# Antibody contacts with a bacterial DUF5655 protein

The target, a bacterial DUF5655 domain-containing protein: MELILEEESISANSMKNCHKIMLDIFGDDVRLVKYWGPVQMNVFYLEYHYSPCDYKIILECERGFIVIKVQNTDGDVFRPSMLFPEAKHFHYAAVEKDVLQLTELTRKAIKENLIIFEPA

The starting antibody Fv, numbered sequentially along each chain: VH: QVQLQQSGADLVRPGASVKLSCTASGFSITDESVHWVKQRPEQGLEWIGRILGGLGSAKYAPKFQDKATLTADTSSNTAYLQLSSLTSEDTAVYYCGRLSNVNSWGQGTTLTVSS VL: DIVMTQSQKLMSTSVGDRVSITCKASQIIRKYLAWYQQKPGQSPKPLIYLASRRNTGVPDRFTGSGSGTDFTLTINNVQSDDLADYFCLQNYGLHRTFGAGTKLELK

Backbone model:
């Protein structure tokens, strides 16, 4: 699925950048399967299928702040903030370094087998 | 509340096929896998496989790869286990369930394969 | 596949005792281990997830411990209602596997 946004805006550019970083970091391991937004106050949602393990990787933006969630096939969840101190601060969708950091920590947790999934 | 309601007991002849059902409530089989488990009398539990309705693909234990077929109907929130070429070794109770960290099991379906 | 070994098939105990049931994985599974209780004619009942966390409604006399390959379910102050089969399940790999079970009975 391609990300197709009709309007140019700060929110739309942030959403496009988040998507580009997800593809850059995860490569062919992820594909976009669902998205929603952007809407007022910089709110959007990007959902990816991570094919090696059939995880959902979900990037949500609420009022410009992003959270990444990994969900396994049983519906249990992981967020980088559960494991990494540097993920416990607010991360901004408009700040490329923030999106990179959160995405890289997510990939690290997966590839290094560090995830402990919690009930949703 | 989460519940899994399984189809009733079945008596079948060797060589036949059977399709067992498992209807979930309180969660969506699109988003959470349904697992299937076999238990023969006075024996342990064997994991057959799981299906995630949103992906439409199943994973199987090697022992069951040529015996079992898992399907899902997300519109009715129902998972199915089909067993083929039945033999007496297929006589068992079959459970469906969520095998997540917080899980629940159906009541089981007794299958008897007898001449 | 990951083999789960419960070396004790049958354990005899008395009410009030402390009993430990073990489960060993053929490879490191970290904390991805669950314990179940099953009584005759019933579906398995979840007891422990993530090696040490009790499921809702499970009495605190049931405790789980271990990480890596060696896991233990401990039942303190055994009650007659605790007489059942107990088995472990790993959910680390793509394929789930169960231990063969341990039957707990009265002396």
């Amino acid at each position: 699925m391609e990300l197709i946004l009709e309007e140019e805006s700060i929110s739309a550019n942030s959403m496009k950048n988040c998507h580009k970083i997800m593809l850059d970091i995860f490569g062919d391991d992820v594909r976009l399967v669902k998205y929603w937004g952007p809407v007022q106050m910089n709110v959007f949602y990007l959902e990816y299928h991570y094919s090696p393990c059939d995880y959902k990787i979900i990037l949500e933006c609420e009022r410009g702040f992003i959270v990444i969630k990994v969900q396994n096939t049983d519906g249990d969840v992981f967020r980088p903030s559960m494991l990494f101190p540097e993920a416990k601060h607010f991360h901004y969708a408009a700040v490329e370094k923030d999106v990179l950091q959160l995405t890289e920590l997510t990939r690290k947790a997966i590839k290094e087998n560090l995830i402990i999934f919690e009930p949703a | 509340q989460v519940q899994l309601q399984q189809s009733g007991a079945d008596l079948v002849r060797p060589g036949a096929s059977v399709k067992l059902s498992c209807t979930a409530s309180g969660f969506s089989i699109t988003d959470e896998s349904v697992h299937w488990v076999k238990q023969r009398p006075e024996q342990g539990l064997e994991w057959i496989g799981r299906i995630l309705g949103g992906l439409g693909s199943a994973k199987y234990a090697p022992k069951f790869q040529d015996k079992a077929t898992l399907t899902a109907d997300t519109s009715s929130n129902t998972a199915y286990l089909q067993l083929s070429s039945l033999t007496s070794e297929d006589t068992a109770v079959y459970y469906c369930g969520r095998l997540s960290n917080v899980n629940s099991w159906g009541q089981g379906t007794t299958l008897t394969v007898s001449s | 596949d990951i083999v789960m070994t419960q070396s004790q098939k049958l354990m005899s105990t008395s009410v009030g005792d402390r009993v430990s049931i073990t489960c060993k994985a053929s490879q490191i599974i970290r904390k991805y281990l669950a314990w179940y209780q099953q009584k005759p004619g019933q579906s398995p009942k979840p007891l422990i997830y993530l090696a040490s966390r009790r499921n809702t409604g499970v009495p605190d006399r049931f405790t789980g411990s271990g990480s890596g390959t060696d896991f233990t379910l401990t039942i303190n102050n055994v009650q007659s209602d605790d007489l059942a089969d107990y088995f472990c399940l790993q959910n680390y790999g793509l394929h789930r596997t169960f231990g063969a079970g341990t039957k707990l009975e009265l002396k």

The site spans three stretches of the target: His49 to Lys56, Gln71 to Asp76, and the C-terminal Asn113 to Ala120. Nothing here is measured, so all structures and effects on binding are computer predictions. Each step modifies the parent, the best design up to that point.

## The C-terminal tail and the Asp74 turn

Step 1. If light-chain p.Leu50Ile goes ahead, the parent is predicted to remain by far the better binder. Leu50, in CDR-L2, rests against target Ile116, whereas the variant cannot be placed reliably. Isoleucine is equally hydrophobic but branches nearer the backbone, so shape may be the problem.

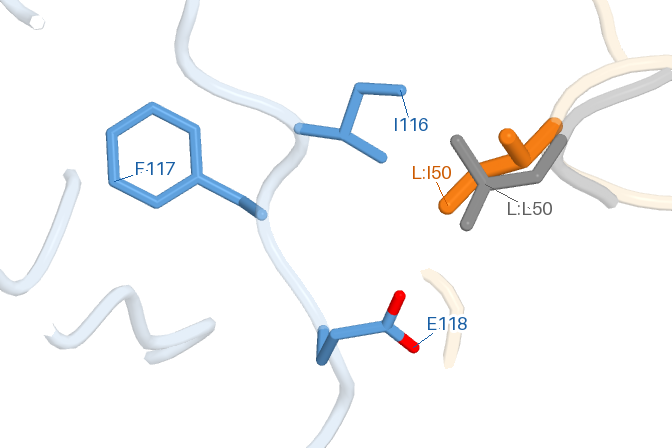
Light-chain p.Leu50Ile overlaid on the parent's pose near target Ile116 to Glu118, with the old side chain gray, the new orange and the target blue. Dashes in these pictures mark polar contacts in a single prediction; the text counts only contacts that most of the models share.

Step 2. Under heavy-chain p.Glu32Leu, predicted binding is essentially unaffected. In CDR-H1, Glu32 lies against target Asp74 and Gly75, and leucine keeps only Asp74. Heavy-chain Arg98 gains a hydrogen bond to the Asp74 backbone, while heavy-chain Arg50 leaves target Thr73. The glutamate appears dispensable.

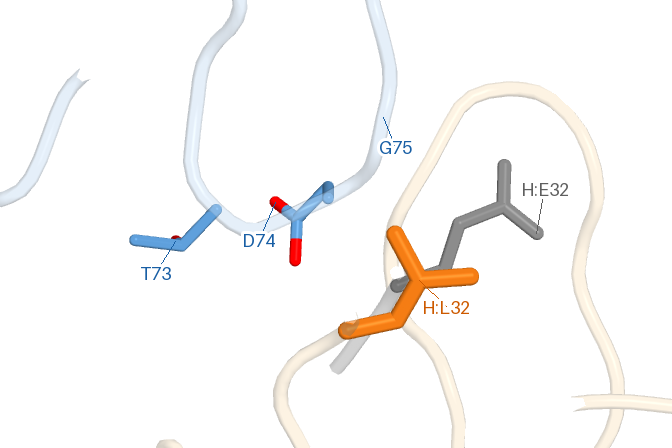
Heavy-chain p.Glu32Leu beside target Thr73, Asp74 and Gly75.

Step 3. Consider heavy-chain p.Ser100Asp with light-chain p.Tyr92Arg. Predicted affinity falls sharply. In the parent, CDR-H3 Ser100 touches target Asp74 and CDR-L3 Tyr92 hydrogen-bonds to target Asn113; the variant has no dependable pose. An aspartate beside Asp74 could be repelled, but either mutation may be responsible.

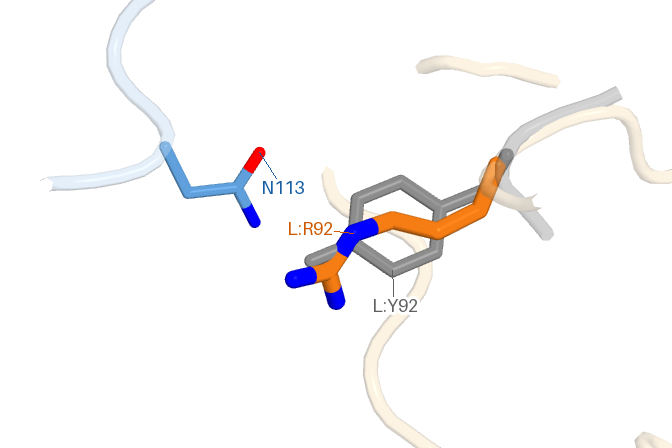
Light-chain p.Tyr92Arg overlaid on the parent's pose near target Asn113.

Step 4. With heavy-chain p.Ser33Arg and light-chain p.Tyr32His, the parent is expected to bind far better. Ser33, in CDR-H1, hydrogen-bonds to the target Thr73 backbone, partly through its own backbone, and CDR-L1 Tyr32 bonds to that of target Ile115. No convincing complex emerges. Arginine may crowd the close approach to Thr73, though its effect is not isolated.

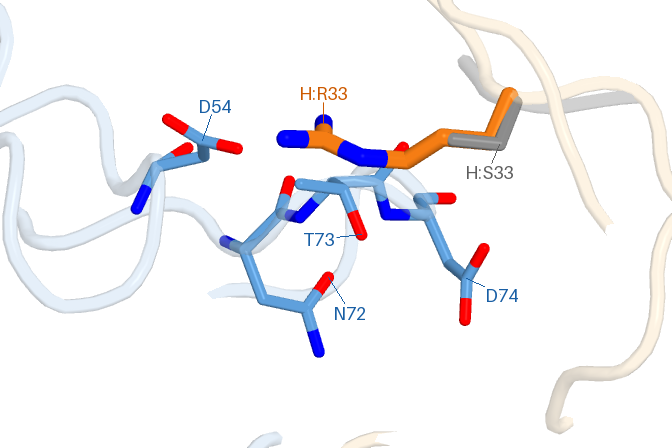
Heavy-chain p.Ser33Arg overlaid on the parent's pose near target Asp54 and Asn72 to Asp74.

Step 5. Under heavy-chain p.Ser100Gly with light-chain p.Tyr32Asn, predicted binding is much better, and this becomes the parent. Where Ser100 lay against target Asp74, glycine only grazes Asp74 and Asp76. Asn32 gives up the Ile115 bond, and light-chain Leu50 leaves target Ile116. These losses do not explain the gain. Glycine might let CDR-H3 settle more comfortably, but neither mutation can be credited alone.

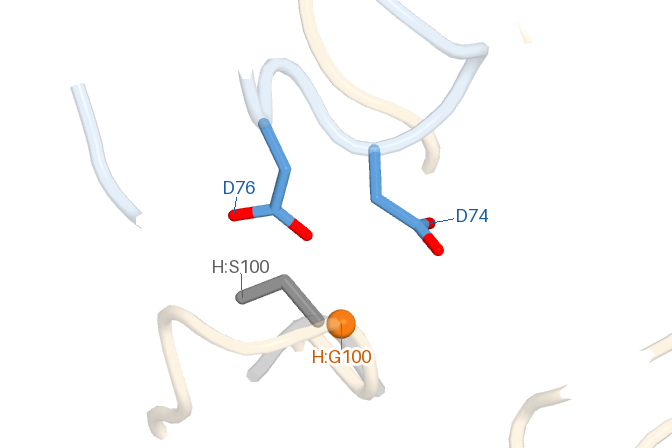
Heavy-chain p.Ser100Gly beside target Asp74 and Asp76.

## Around Asp54 and Thr73

Step 6. Consider heavy-chain p.Leu55His. Predicted affinity is greatly lowered. Leu55, in CDR-H2, nestles against target His49 and Asp54, and with histidine the placement becomes uncertain. A rigid, polar ring may fit this surface poorly.

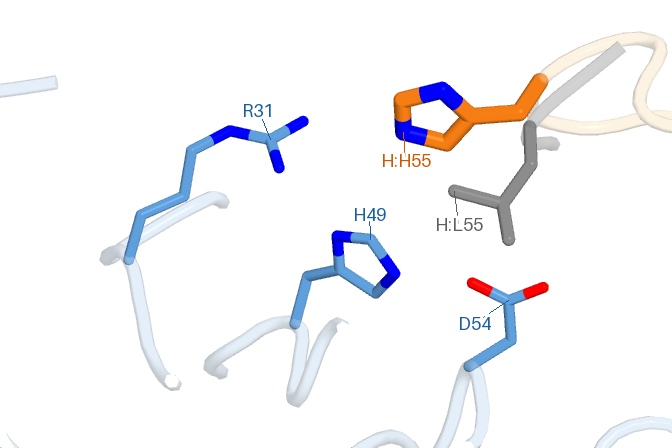
Heavy-chain p.Leu55His overlaid on the parent's pose near target Arg31, His49 and Asp54.

Step 7. If light-chain p.Leu94Gln goes ahead, the parent is predicted to be outperformed, so the mutation is kept. Leu94, in CDR-L3, has no lasting target contact. Glutamine hydrogen-bonds to target Asp54 and the Cys53 backbone, suggesting that its amide reaches polar partners that leucine cannot use. Heavy-chain Asn101 also switches its bond with target Asp76 from backbone to side chain.

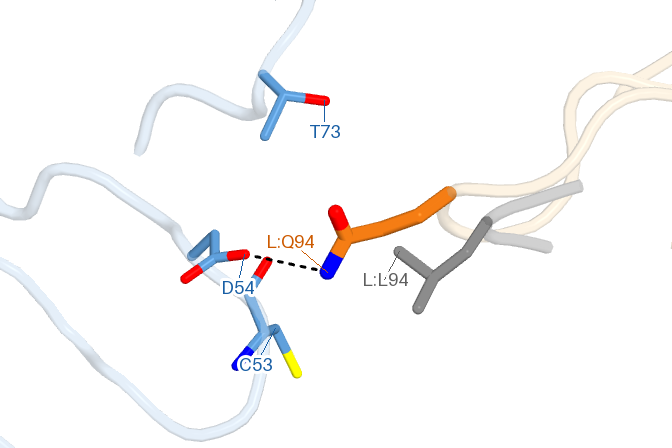
Light-chain p.Leu94Gln beside target Cys53, Asp54 and Thr73.

Step 8. Under heavy-chain p.Ser33Thr with light-chain p.Arg30Ser, modelled binding is far worse. In the parent, Ser33 holds target Thr73, and CDR-L1 Arg30 bonds to the backbones of target Asn113 and Leu114. The variant finds no reliable position. Serine probably lacks arginine's reach, and threonine's extra methyl may crowd Thr73.

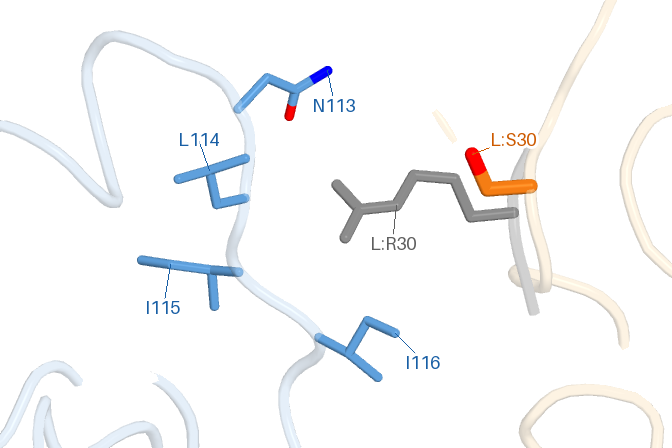
Light-chain p.Arg30Ser overlaid on the parent's pose near target Asn113 to Ile116.

Step 9. Consider heavy-chain p.Arg50Asn. Predicted affinity is lowered. Arg50, in CDR-H2, forms a salt bridge with target Asp54 and leans on Thr73; the shorter, neutral asparagine does neither. Heavy-chain Lys59 picks up a bridge to Asp54, apparently without compensating, and light-chain Gln94 loses its Cys53 bond.

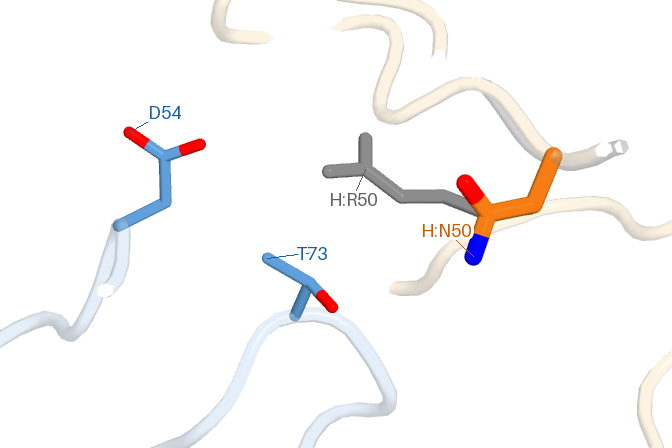
Heavy-chain p.Arg50Asn beside target Asp54 and Thr73.

## The Thr73 to Asp76 stretch and its neighbours

Step 10. With heavy-chain p.Glu32Arg, the parent is predicted to be surpassed, and the variant replaces it. Glu32 here touches only target Asp74, while arginine covers Gly75 too. Heavy-chain Arg98 gains a bond to the Asp74 backbone, but it also did so with leucine, to no benefit. Positive charge near an acidic patch is a likelier explanation, although Arg32 forms no salt bridge.

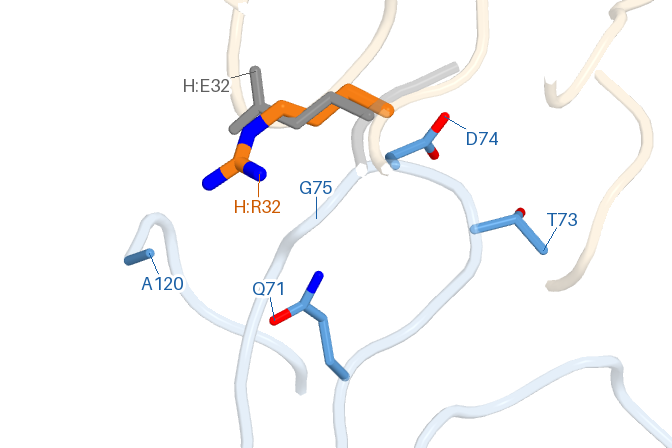
Heavy-chain p.Glu32Arg beside target Gln71, Thr73 to Gly75 and Ala120.

Step 11. Under heavy-chain p.Ser33Gln with light-chain p.Gln94Asn, predicted binding is much worse. The parent bonds to the target's Thr73 and Cys53 backbones through these positions, but the variant's pose is unreliable. Asparagine may fall short of Cys53. Every larger residue tried at position 33 has fared badly, suggesting limited room, though always alongside another mutation.

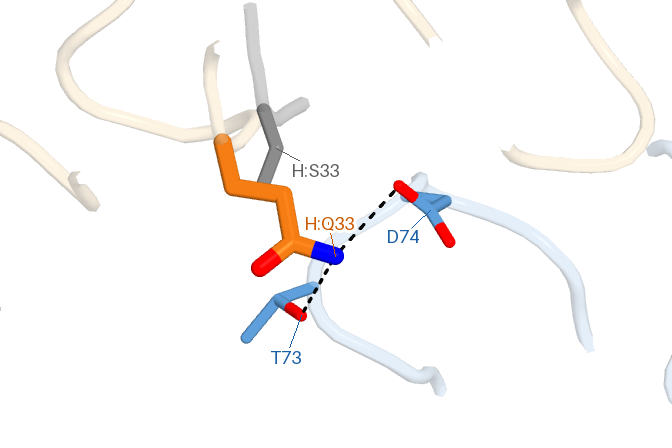
Heavy-chain p.Ser33Gln beside target Thr73 and Asp74.

Step 12. Consider heavy-chain p.Asn101Gln with light-chain p.Asn32Tyr. Predicted affinity is about level, so the parent stays. In CDR-H3, glutamine keeps asparagine's contacts with target Asp76, Phe117 and Pro119, now bonding to Asp76 through its backbone. Tyrosine, unlike the disengaged Asn32, bonds to the target's Ile115 and Phe117 backbones. Light-chain Leu50 regains Ile116, while light-chain Gln94 loses Cys53. Added contacts need not bring a net gain.

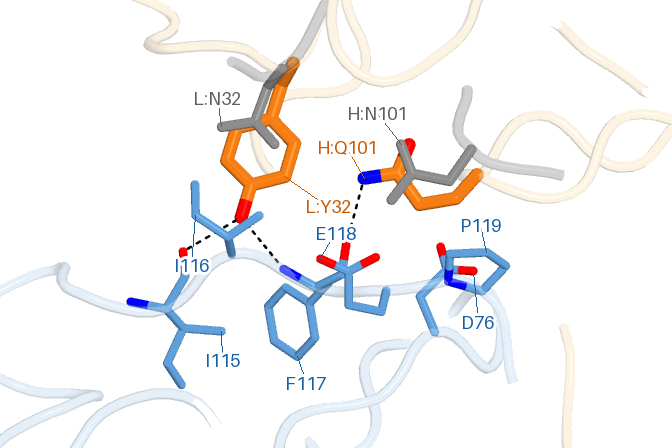
Heavy-chain p.Asn101Gln and light-chain p.Asn32Tyr beside target Asp76 and Ile115 to Pro119.

## Polar contacts across the site

Step 13. If heavy-chain p.Arg50His and light-chain p.Arg30Phe go ahead, the parent is expected to stay far ahead. His50 keeps target Thr73 but loses the Asp54 salt bridge. Arg30 bonds to the target backbone from Asn113 to Ile115, whereas phenylalanine, with no side-chain donor, merely brushes Asn113. Both losses plausibly contribute.

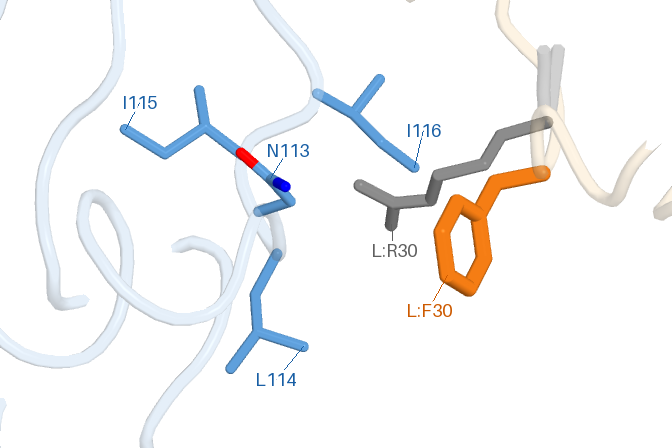
Light-chain p.Arg30Phe beside target Asn113 to Ile116.

Step 14. Under heavy-chain p.His35Asn, predicted binding is worse. His35, in CDR-H1, hydrogen-bonds to target Asp74, which asparagine scarcely reaches. Light-chain Arg30 also loses some of its hold on the tail. Being polar seems insufficient without histidine's length and geometry.

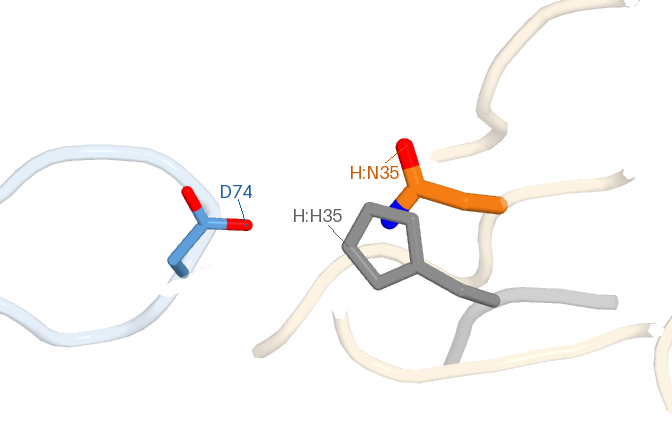
Heavy-chain p.His35Asn beside target Asp74.

Step 15. Consider heavy-chain p.Asp31Tyr with heavy-chain p.Arg32Asn. Predicted affinity drops steeply. In the parent's CDR-H1, Asp31 forms a salt bridge with target Lys56 and Arg32 covers Asp74 and Gly75. The variant yields no trustworthy complex. Two charges that complement the target vanish together, so their shares are unknown.

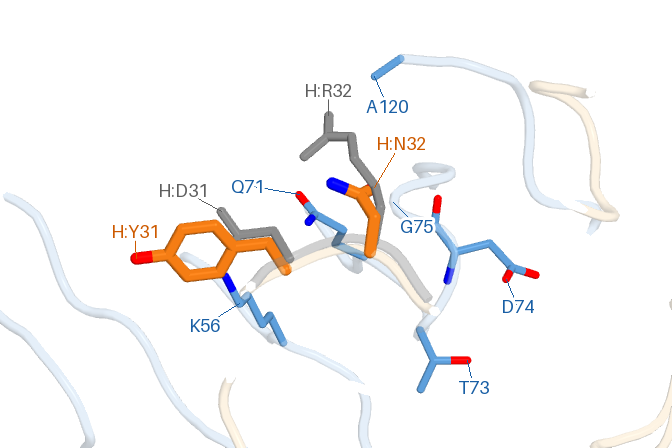
Heavy-chain p.Asp31Tyr and p.Arg32Asn overlaid on the parent's pose near target Lys56 and Thr73 to Gly75.

Step 16. With light-chain p.Arg30Ser alone, the parent is predicted to remain the better binder. Serine loses arginine's backbone bonds and only skims target Asn113 and Ile116. Light-chain Lys31 moves against Ile116, while heavy-chain Asp31 loses its Lys56 bridge. The penalty is milder than in step 8, hinting that heavy-chain Thr33 added harm there, although the parents differ.

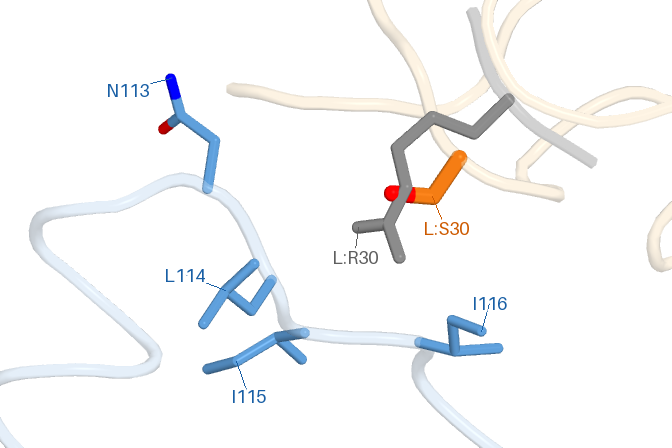
Light-chain p.Arg30Ser beside target Asn113 to Ile116.

Step 17. Under light-chain p.Gln94Tyr, modelled binding is worse. Glutamine's bond to the target Cys53 backbone gives way to glancing contact with Pro52 and Cys53, and the heavy-chain Asp31 bridge to Lys56 also disappears. The stiff ring probably cannot present a polar group where glutamine does.

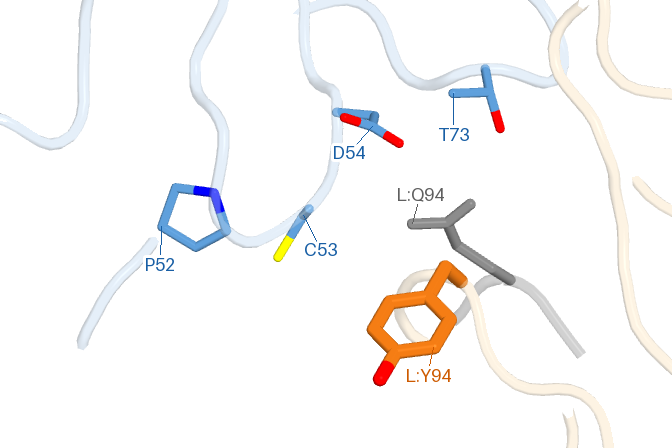
Light-chain p.Gln94Tyr beside target Pro52 to Asp54 and Thr73.

## The whole interface

The best design is that of step 10, carrying heavy-chain p.Glu32Arg and p.Ser100Gly with light-chain p.Tyr32Asn and p.Leu94Gln. It has a confidently modelled interface and is predicted to bind far better than the starting antibody.

Its sequence: VH: QVQLQQSGADLVRPGASVKLSCTASGFSITDRSVHWVKQRPEQGLEWIGRILGGLGSAKYAPKFQDKATLTADTSSNTAYLQLSSLTSEDTAVYYCGRLGNVNSWGQGTTLTVSS VL: DIVMTQSQKLMSTSVGDRVSITCKASQIIRKNLAWYQQKPGQSPKPLIYLASRRNTGVPDRFTGSGSGTDFTLTINNVQSDDLADYFCLQNYGQHRTFGAGTKLELK

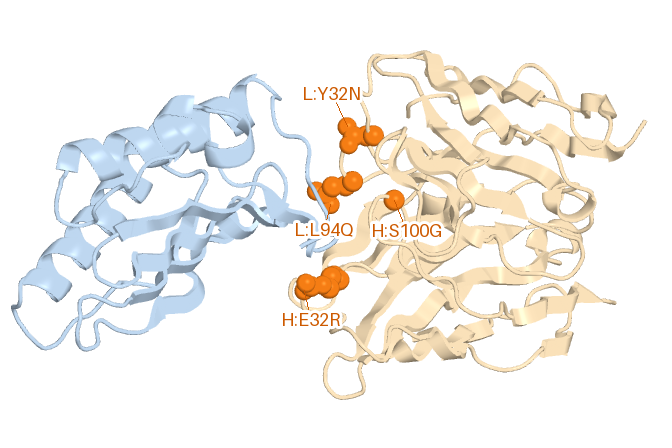
The final complex, with the target pale blue, the antibody pale orange and side chains that differ from the start as orange spheres.

The predictions favor meeting this largely acidic site with positive charges and hydrogen-bond donors. Heavy-chain Arg50 pairs with target Asp54, while heavy-chain Arg32 and His35 attend Asp74. Light-chain Arg96 and Arg53 bridge to Asp74 and Glu118, and heavy-chain Asp31 to Lys56, though none of these three was mutated alone.

Exposed target backbone appears to want long donors: light-chain Arg30 for Asn113 to Ile115, and light-chain Gln94 for Cys53. Heavy-chain position 101 carries an amide to Asp76 and Phe117, with Pro119 alongside. Near Thr73 and Asp74, the predictions lean toward small residues, heavy-chain Ser33 and Gly100, on evidence from paired mutations only.

They disfavor shortening the donors, swapping them for aromatic rings, and probably adding bulk or negative charge against the Thr73 to Asp74 turn. Leucine is also best kept at heavy-chain 55 and light-chain 50, where the single replacement tried at each carries a large predicted cost.